# Computational notebook: a minibinder against CarD

The target is CarD, the RNA polymerase-binding transcription factor, from Thermaceae; the chain used may be only one domain of it.

CarD (target) sequence: MSEYRPGDKVVLPPYGVGVVAGIAQRSVAGSDRAYYQVDFPGTRSKAFVPVEASQTTRLRRALSDEQVPEILGLLKEGRLPLPRQWAARHRKTTEILAEGDPFRIATLAGQLRAWEVEKGLPDLDRQALRRAMHLLAEEISQVKGVSLDEARALFEEAVGESLN

Starting binder, the first baseline: SFILFIFALGGGIGTPIIIEFSDDPKKEIKEYRKMLESLLKKAKKSGSKELEEVAKEMLKTLSEIEKDINSEELNAKFAELAMKFSKLAEKQ

Backbone model:
């Protein structure tokens, strides 16, 4: 049963946002298998992800327009318990960023921004916040067809309104 | 413009995917060599000689592909090795 359709915007870390072109049959290691073909804007490179095992890859749907407001809400009010000890906290934040789930990334960013407002951030946590905001901006810019700066403006508007 | 090769993709052990590179195949091969060298180091740490040998053969085959980028035979050999590595790593 197909999970993706032609035209669907998807994310395939580390290649970013792509578009499903369809299903292609490919012969690999003597077996014919169905693959999702994913095209990436701005390059001529393509990825082919096995249909039968797509859940074991990090292939996922890109955020929808309807989900962008939820991401903005998490940036504003999301909270995530973080270890007090810096090494454990660094491991957790690194794991969340590598996982690539935009909802968890936005929740992490919300917590780090709240911490920054309250008392400021240690250097490693500030770096994690900047990385989280960049990853969200990259995906939202591709989803909405806007520049990175325009995507960041959405974040500033959402967070600035909450602070005022 | 017909550059075909198969990589194991993902942070841990994932399902191999196929990447077709058409913009700069030599640059992409360099990046994937770095990943395979990291996988070889992990295979050595695991103590699995079978994983280590497959990773070494993948590196050798990638070097051959770099010299003959459009070889269907070499790409098929690489695909078989990538699938074998993935299955072996899944059992570890």
């Amino acid at each position: 049963m197909s999970e993706y359709r032609p035209g669907d915007k998807v994310v395939l870390p580390p290649y970013g946002v792509g578009v499903v072109a369809g299903i292609a049959q490919r012969s690999v290691a003597g077996s014919d298998r169905a693959y999702y073909q994913v095209d990436f804007p701005g390059t001529r490179s393509k990825a082919f992800v096995p249909v039968e095992a797509s859940q074991t890859t990090r292939l996922r749907r890109a955020l929808s327009d309807e989900q962008v407001p939820e991401i903005l809400g998490l940036l504003k009010e999301g909270r995530l318990p973080l270890p007090r000890q810096w090494a454990a906290r660094h491991r957790k934040t690194t794991e969340i960023l590598a996982e690539g789930d935009p909802f968890r990334i936005a929740t992490l960013a919300g917590q780090l921004r709240a911490w920054e407002v309250e008392k400021g951030l240690p250097d490693l946590d500030r770096q994690a916040l900047r990385r989280a905001m960049h990853l969200l901006a990259e995906e939202i810019s591709q989803v909405k067809g806007v520049s990175l700066d325009e995507a960041r403006a959405l974040f500033e508007e959402a967070v600035g309104e909450s602070l005022n | 413009s017909f550059i075909l090769f198969i990589f194991a993709l993902g942070g841990g052990i994932g399902t191999p995917i196929i990447i077709e590179f058409s913009d700069d195949p030599k640059k992409e091969i360099k990046e994937y060599r770095k990943m395979l060298e990291s996988l070889l180091k992990k295979a050595k740490k695991s103590g699995s000689k079978e994983l280590e040998e497959v990773a070494k053969e993948m590196l050798k085959t990638l070097s051959e592909i770099e010299k003959d980028i459009n070889s269907e035979e070499l790409n098929a050999k690489f695909a078989e090795l990538a699938m074998k590595f993935s299955k072996l790593a899944e059992k570890q």

Every structure here is a computed model, and whether a swap helped, hurt or did nothing to binding was likewise judged by computation, not measured at the bench.

## Strand 2 and helix 2

Trial 1 made two swaps on the binder's strand 2, I18W and E20I. Predicted affinity fell, so the baseline stayed as it was. In the baseline, the binder's Ile18 nestled against CarD's Arg26, Tyr35 and Phe48 and paired backbone to backbone with Phe48. The binder's Glu20 formed a salt bridge with CarD's Arg26, paired through its backbone with Lys46 and leaned on Phe48. The model could not place the variant reliably, so its new contacts can't be read. Tryptophan is much larger than isoleucine and may have been too bulky for the space, though the trial doesn't separate the two swaps.

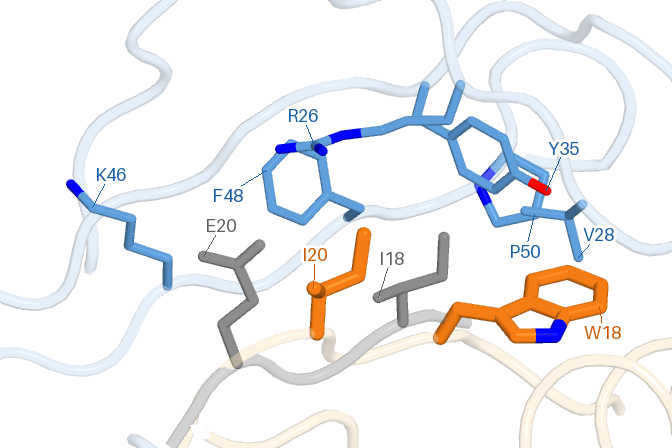
Close-up of I18W and E20I, with the old side chains gray, the new ones orange and CarD's Arg26, Val28, Tyr35, Lys46, Phe48 and Pro50 blue. Throughout, dashed lines are the polar contacts of just the one model drawn; the text goes by what most predictions agree on, which may be fewer bonds.

Trial 2 turned to helix 2 of the binder with T61V. Computed binding was essentially unchanged, and the baseline was kept. Neither the binder's Thr61 nor the Val61 that replaced it held a steady contact with CarD. The swap trades a hydroxyl for a methyl group, and the likely inference is that this position sits too far from the target for the difference to matter.

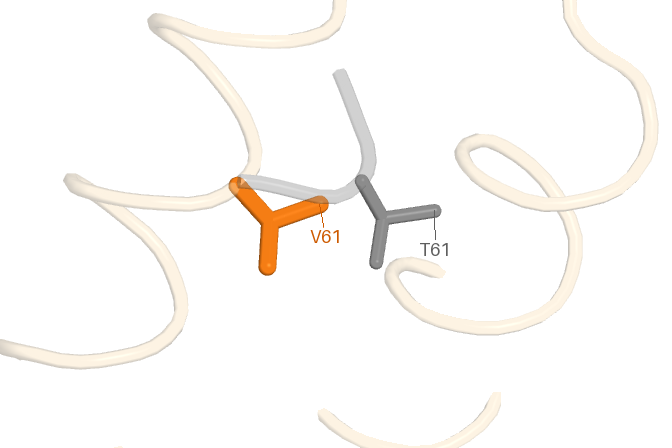
Close-up of T61V, where no CarD residue is close enough to be drawn.

## The loop after strand 2

Trial 3 tested S22E, in the binder's loop just past strand 2. Predicted affinity held level, and the baseline did not change. The binder's Ser22 had rested on CarD's Arg44. Glu22 stayed there and added salt bridges to Arg44 and Lys46, as a negative side chain can when it meets two positive ones. The binder's neighboring Phe21 also came to lie against CarD's Tyr15. On paper that is a richer interface, and the contacts don't explain why no predicted gain came with it.

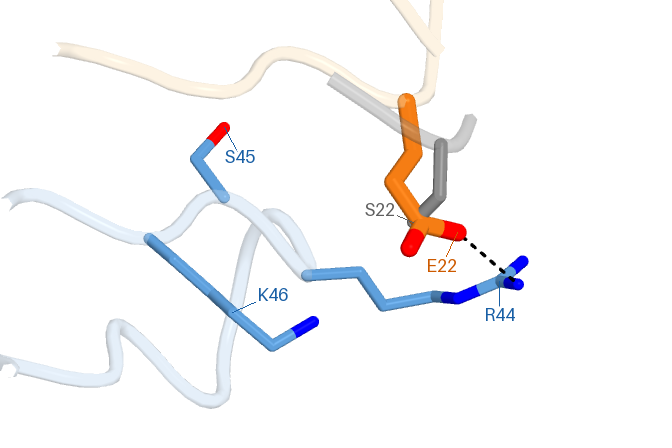
Close-up of S22E, with CarD's Arg44, Ser45 and Lys46 drawn.

Trial 4 combined D23Y, in the same binder loop, with M83D on helix 3. The result was a predicted loss, and the baseline was retained. Before the swaps, the binder's Asp23 sat against CarD's Arg44, while its Met83 only grazed Val28, Ala29 and Arg33. No dependable pose came out for the variant. One possible inference is that a charged aspartate at position 83 suited the nonpolar Val28 and Ala29 poorly, but nothing here shows which swap did the harm.

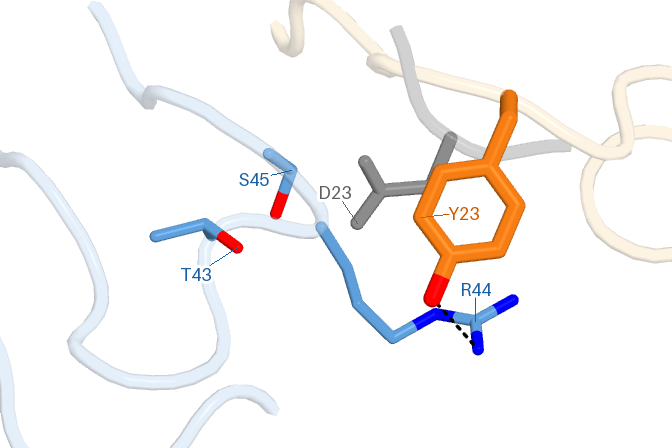
Close-up of D23Y, with CarD's Thr43, Arg44 and Ser45 drawn.

## Strand 2 and helix 3

Trial 5 returned to the binder's strand 2 with T15I and E20P. Computed binding went down, leaving the baseline in place. The binder's Thr15 had touched CarD's Pro50 and Ala53 and hydrogen-bonded to Thr56; Glu20 held its salt bridge to Arg26 and its backbone pairing with Lys46. The variant's pose was too uncertain to show what survived. Proline fits badly into paired strands, so E20P may have disturbed the pairing with Lys46, but T15I came along with it and the blame can't be divided.

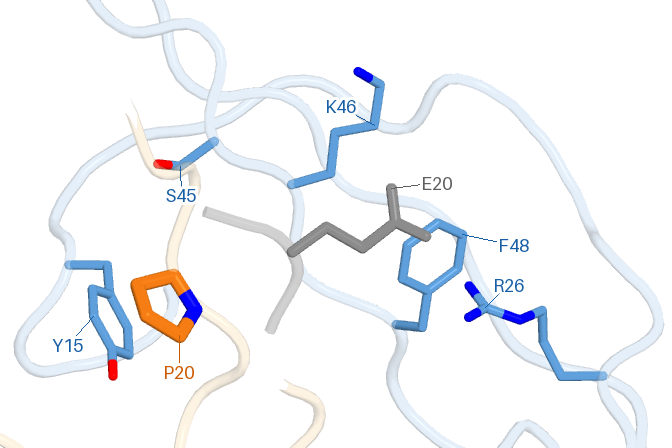
Close-up of E20P, the variant laid onto the earlier design's pose, with CarD's Tyr15, Arg26, Ser45, Lys46 and Phe48 drawn.

Trial 6 made a single swap on the binder's strand 2, I18A. It brought a predicted loss, and the baseline stood. Here the effect belongs to position 18 alone. Ile18 had filled the space beside CarD's Arg26, Tyr35 and Phe48; alanine keeps only a stub of that side chain. The model gave no reliable pose for Ala18, but a loss of nonpolar contact is a reasonable inference.

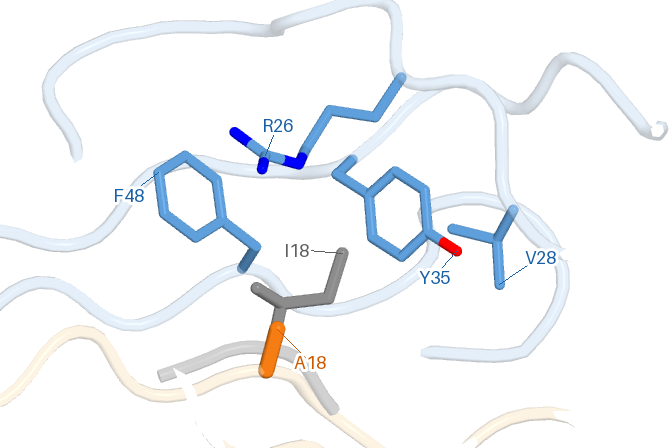
Close-up of I18A, with CarD's Arg26, Val28, Tyr35 and Phe48 drawn.

Trial 7 joined T15S, on the binder's strand 2, to M83L, on its helix 3. Predicted affinity dropped, and the baseline carried on unaltered. Thr15 had both nonpolar contacts, with CarD's Pro50 and Ala53, and a hydrogen bond to Thr56. Serine keeps the hydroxyl but lacks the methyl group, so it may have had less to offer Pro50 and Ala53. The binder's Met83 had made only slight contact with CarD. Since the variant's placement was unreliable and the swaps came together, neither can be singled out.

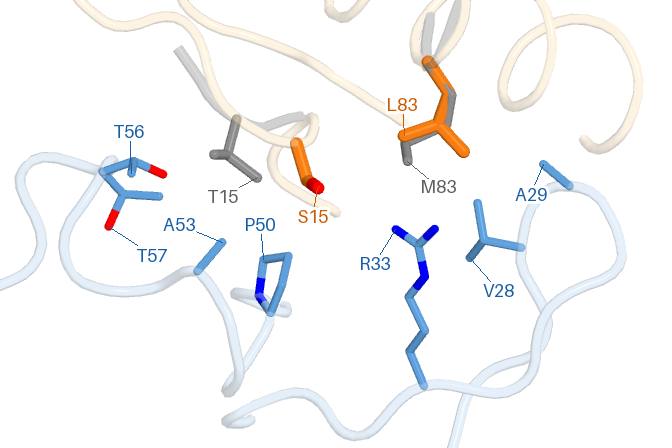
Close-up of T15S and M83L, the variant laid onto the earlier design's pose, with CarD's Val28, Ala29, Arg33, Pro50, Ala53, Thr56 and Thr57 drawn.

Trial 8 put I18W on the binder's strand 2 together with A79F on helix 3. Computed binding fell again, and the baseline was kept. The binder's Ala79 had brushed only CarD's Val28, while Ile18 had its fuller set of neighbors: Arg26, Tyr35 and Phe48. Both new side chains are far larger than the old ones, so crowding is a plausible inference. It remains unconfirmed, because the model offered no firm pose, and A79F was never tried by itself.

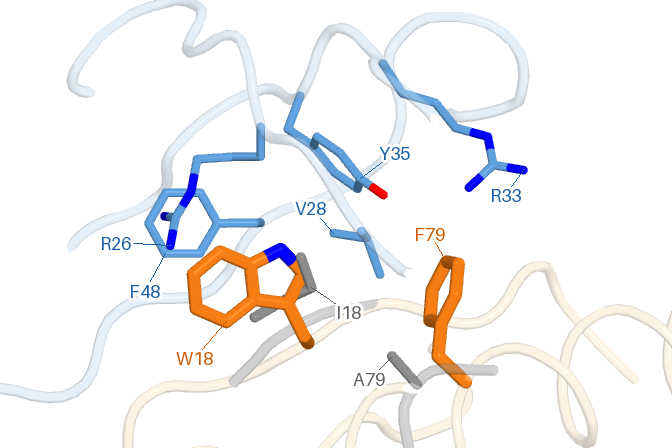
Close-up of I18W and A79F, with CarD's Arg26, Val28, Arg33, Tyr35 and Phe48 drawn.

Trial 9 tried I18V, a small change on the binder's strand 2. Even so, predicted affinity declined, and the baseline remained. Valine is nonpolar and branched like isoleucine but one carbon shorter. That missing carbon may have left a gap near CarD's Arg26, Tyr35 or Phe48, the residues Ile18 had touched. The new pose was not trustworthy enough to say which contact suffered.

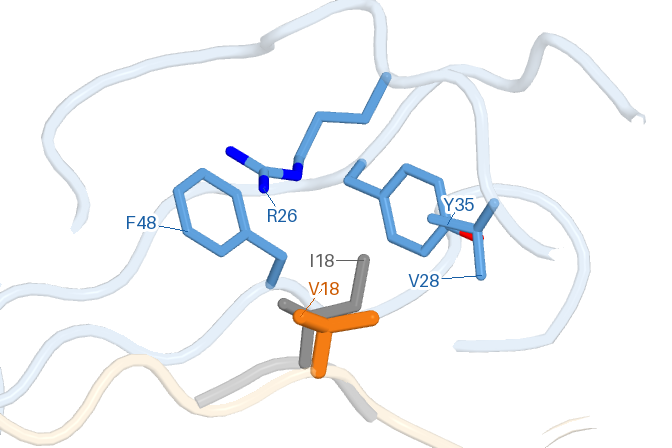
Close-up of I18V, with CarD's Arg26, Val28, Tyr35 and Phe48 drawn.

## The loop again, and the start of strand 2

Trial 10 placed S22Y in the binder's loop. The prediction showed no real change, so the baseline was not replaced. Ser22 had met only CarD's Arg44. Tyr22 spread over Arg44, Ser45 and Lys46, and its backbone hydrogen-bonded to Ser45. The larger ring plainly reached more of CarD, yet the added contacts brought no predicted gain, and the model doesn't show why.

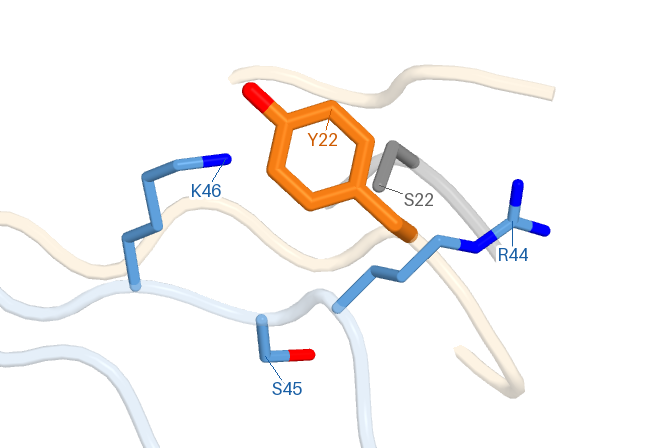
Close-up of S22Y, with CarD's Arg44, Ser45 and Lys46 drawn.

Trial 11 paired G14Y, on the binder's strand 2, with D23E, in its loop. There was a large predicted gain, and this design became the new baseline, carrying both swaps. Oddly, neither new side chain held a steady contact with CarD: Gly14 had just grazed Thr56, and Asp23 had lain on Arg44. The changes appeared nearby instead. The binder's Gly10 now paired backbone to backbone with CarD's Thr56, Ile13 settled on Thr56, and Thr15 moved from Ala53 onto Thr57, while Glu20 let go of Phe48. A small shift of the binder might account for this, but that is only an inference, and the credit can't be split between the swaps.

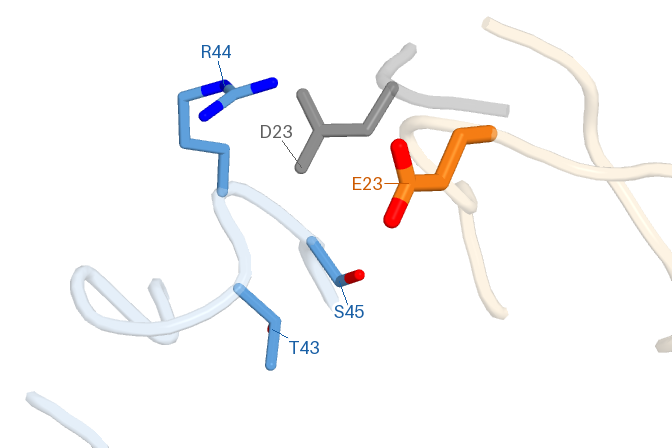
Close-up of D23E, with CarD's Thr43, Arg44 and Ser45 drawn.

Trial 12 built on that design with I13Y and T15F, both on the binder's strand 2. The outcome was a large predicted loss, and the baseline from trial 11 stayed. There, Ile13 rested on CarD's Thr56, and Thr15 lay against Thr57 while hydrogen-bonding to Thr56. Two bulky aromatic rings may have been too much for this stretch. The variant had no dependable pose to confirm it, and the swaps were not tested apart.

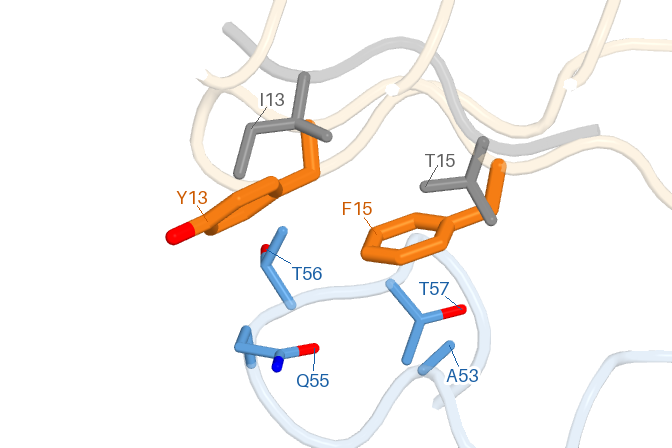
Close-up of T15F and I13Y, with CarD's Ala53, Gln55, Thr56 and Thr57 drawn.

## Strand 1, strand 2 and helix 2

Trial 13 made one swap on the binder's strand 1, G10K. Predicted affinity rose, and the baseline now carried G14Y, D23E and G10K. Gly10 had met CarD through backbone pairing with Thr56, which no longer appeared. In its place, the side chain of Lys10 hydrogen-bonded to the backbone of Gln55 and lay along Thr56, Thr57 and Arg58. Glycine has no side chain to reach out with, so lysine's length and polar end probably explain the gain, despite the nearby positive charge of Arg58.

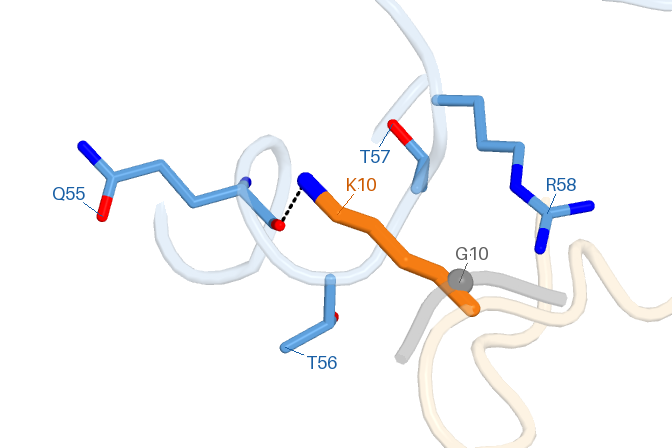
Close-up of G10K, with CarD's Gln55, Thr56, Thr57 and Arg58 drawn.

Trial 14 applied I18L to the binder's strand 2 in this newer baseline. It gave a predicted loss, and the baseline was unchanged. This time the pose could be read. Leu18 kept its contacts with CarD's Arg26 and Phe48 and its backbone pairing with Phe48, but lost Tyr35. Leucine has as many carbons as isoleucine, arranged differently, so shape as well as size seems to count here.

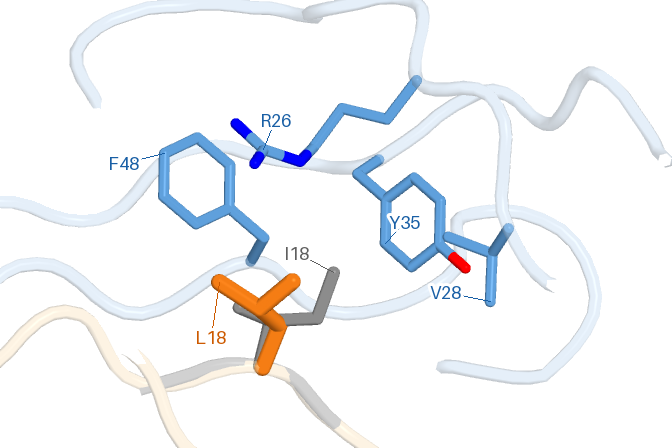
Close-up of I18L, with CarD's Arg26, Val28, Tyr35 and Phe48 drawn.

Trial 15 repeated T61V on the binder's helix 2, now in the newer baseline. Computed binding stayed about where it was, and the baseline was kept. As before, neither threonine nor valine at position 61 had a steady contact with CarD, which again suggests a position with little say in the interface.

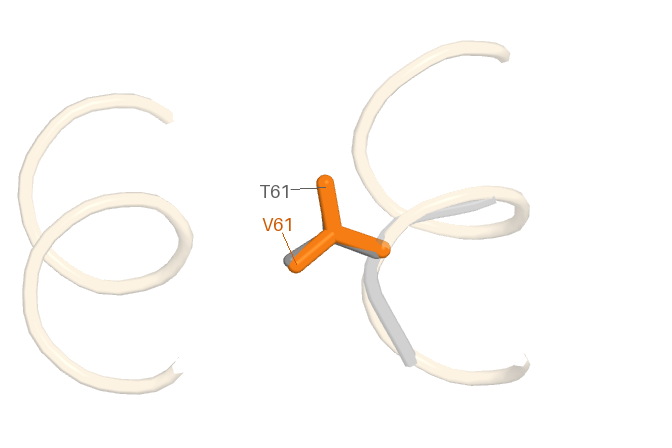
Close-up of T61V in the later baseline, where no CarD residue is close enough to be drawn.

## The complete interface

The best design overall was the one from trial 13, with G14Y, D23E and G10K. Its predicted affinity was far above the starting design's, and its modelled interface was confident.

Final binder sequence: SFILFIFALKGGIYTPIIIEFSEDPKKEIKEYRKMLESLLKKAKKSGSKELEEVAKEMLKTLSEIEKDINSEELNAKFAELAMKFSKLAEKQ

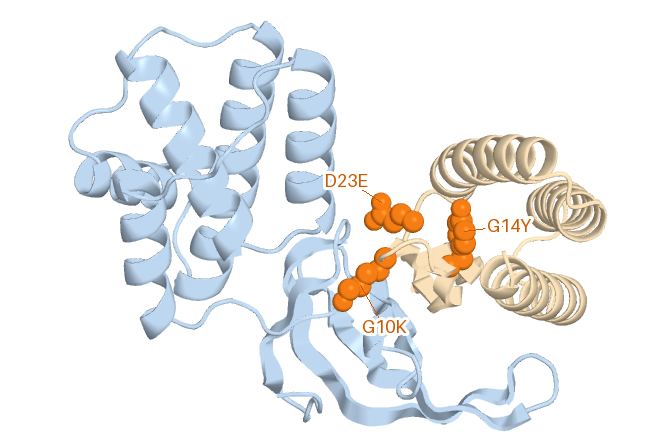
The whole final complex, with CarD pale blue, the binder pale orange and the side chains that differ from the start shown as orange spheres.

## What CarD wants from a binder

The predictions favor a binder whose strand 2 lies along CarD's strands, with isoleucine at position 18 against Arg26, Tyr35 and Phe48. This is the best-tested lesson: alanine, valine and leucine each lowered predicted affinity alone, and tryptophan did so in two combinations. A nonpolar side chain is not enough; its size and shape appear to matter.

Near CarD's Gln55 to Arg58, the predictions favor a long, polar side chain from strand 1, as Lys10 provides. Threonine at position 15 looks worth keeping, since it offers both a methyl and a hydroxyl group, and bulky rings at 13 and 15 look risky. Glu20, which pairs through its backbone with Lys46, also seems best left alone. These last points are less certain, because every swap at 13, 15 and 20 was made alongside another.

The loop is more tolerant. Glutamate and tyrosine at position 22 both gained contacts near Arg44 without any predicted benefit, so more contacts should not be mistaken for stronger binding. G14Y and D23E are worth keeping as a pair, though their separate effects are unknown. On helix 3, swaps at 79 and 83 appeared only in losing combinations, which advises caution without proving a cause. Position 61 can be left as it is.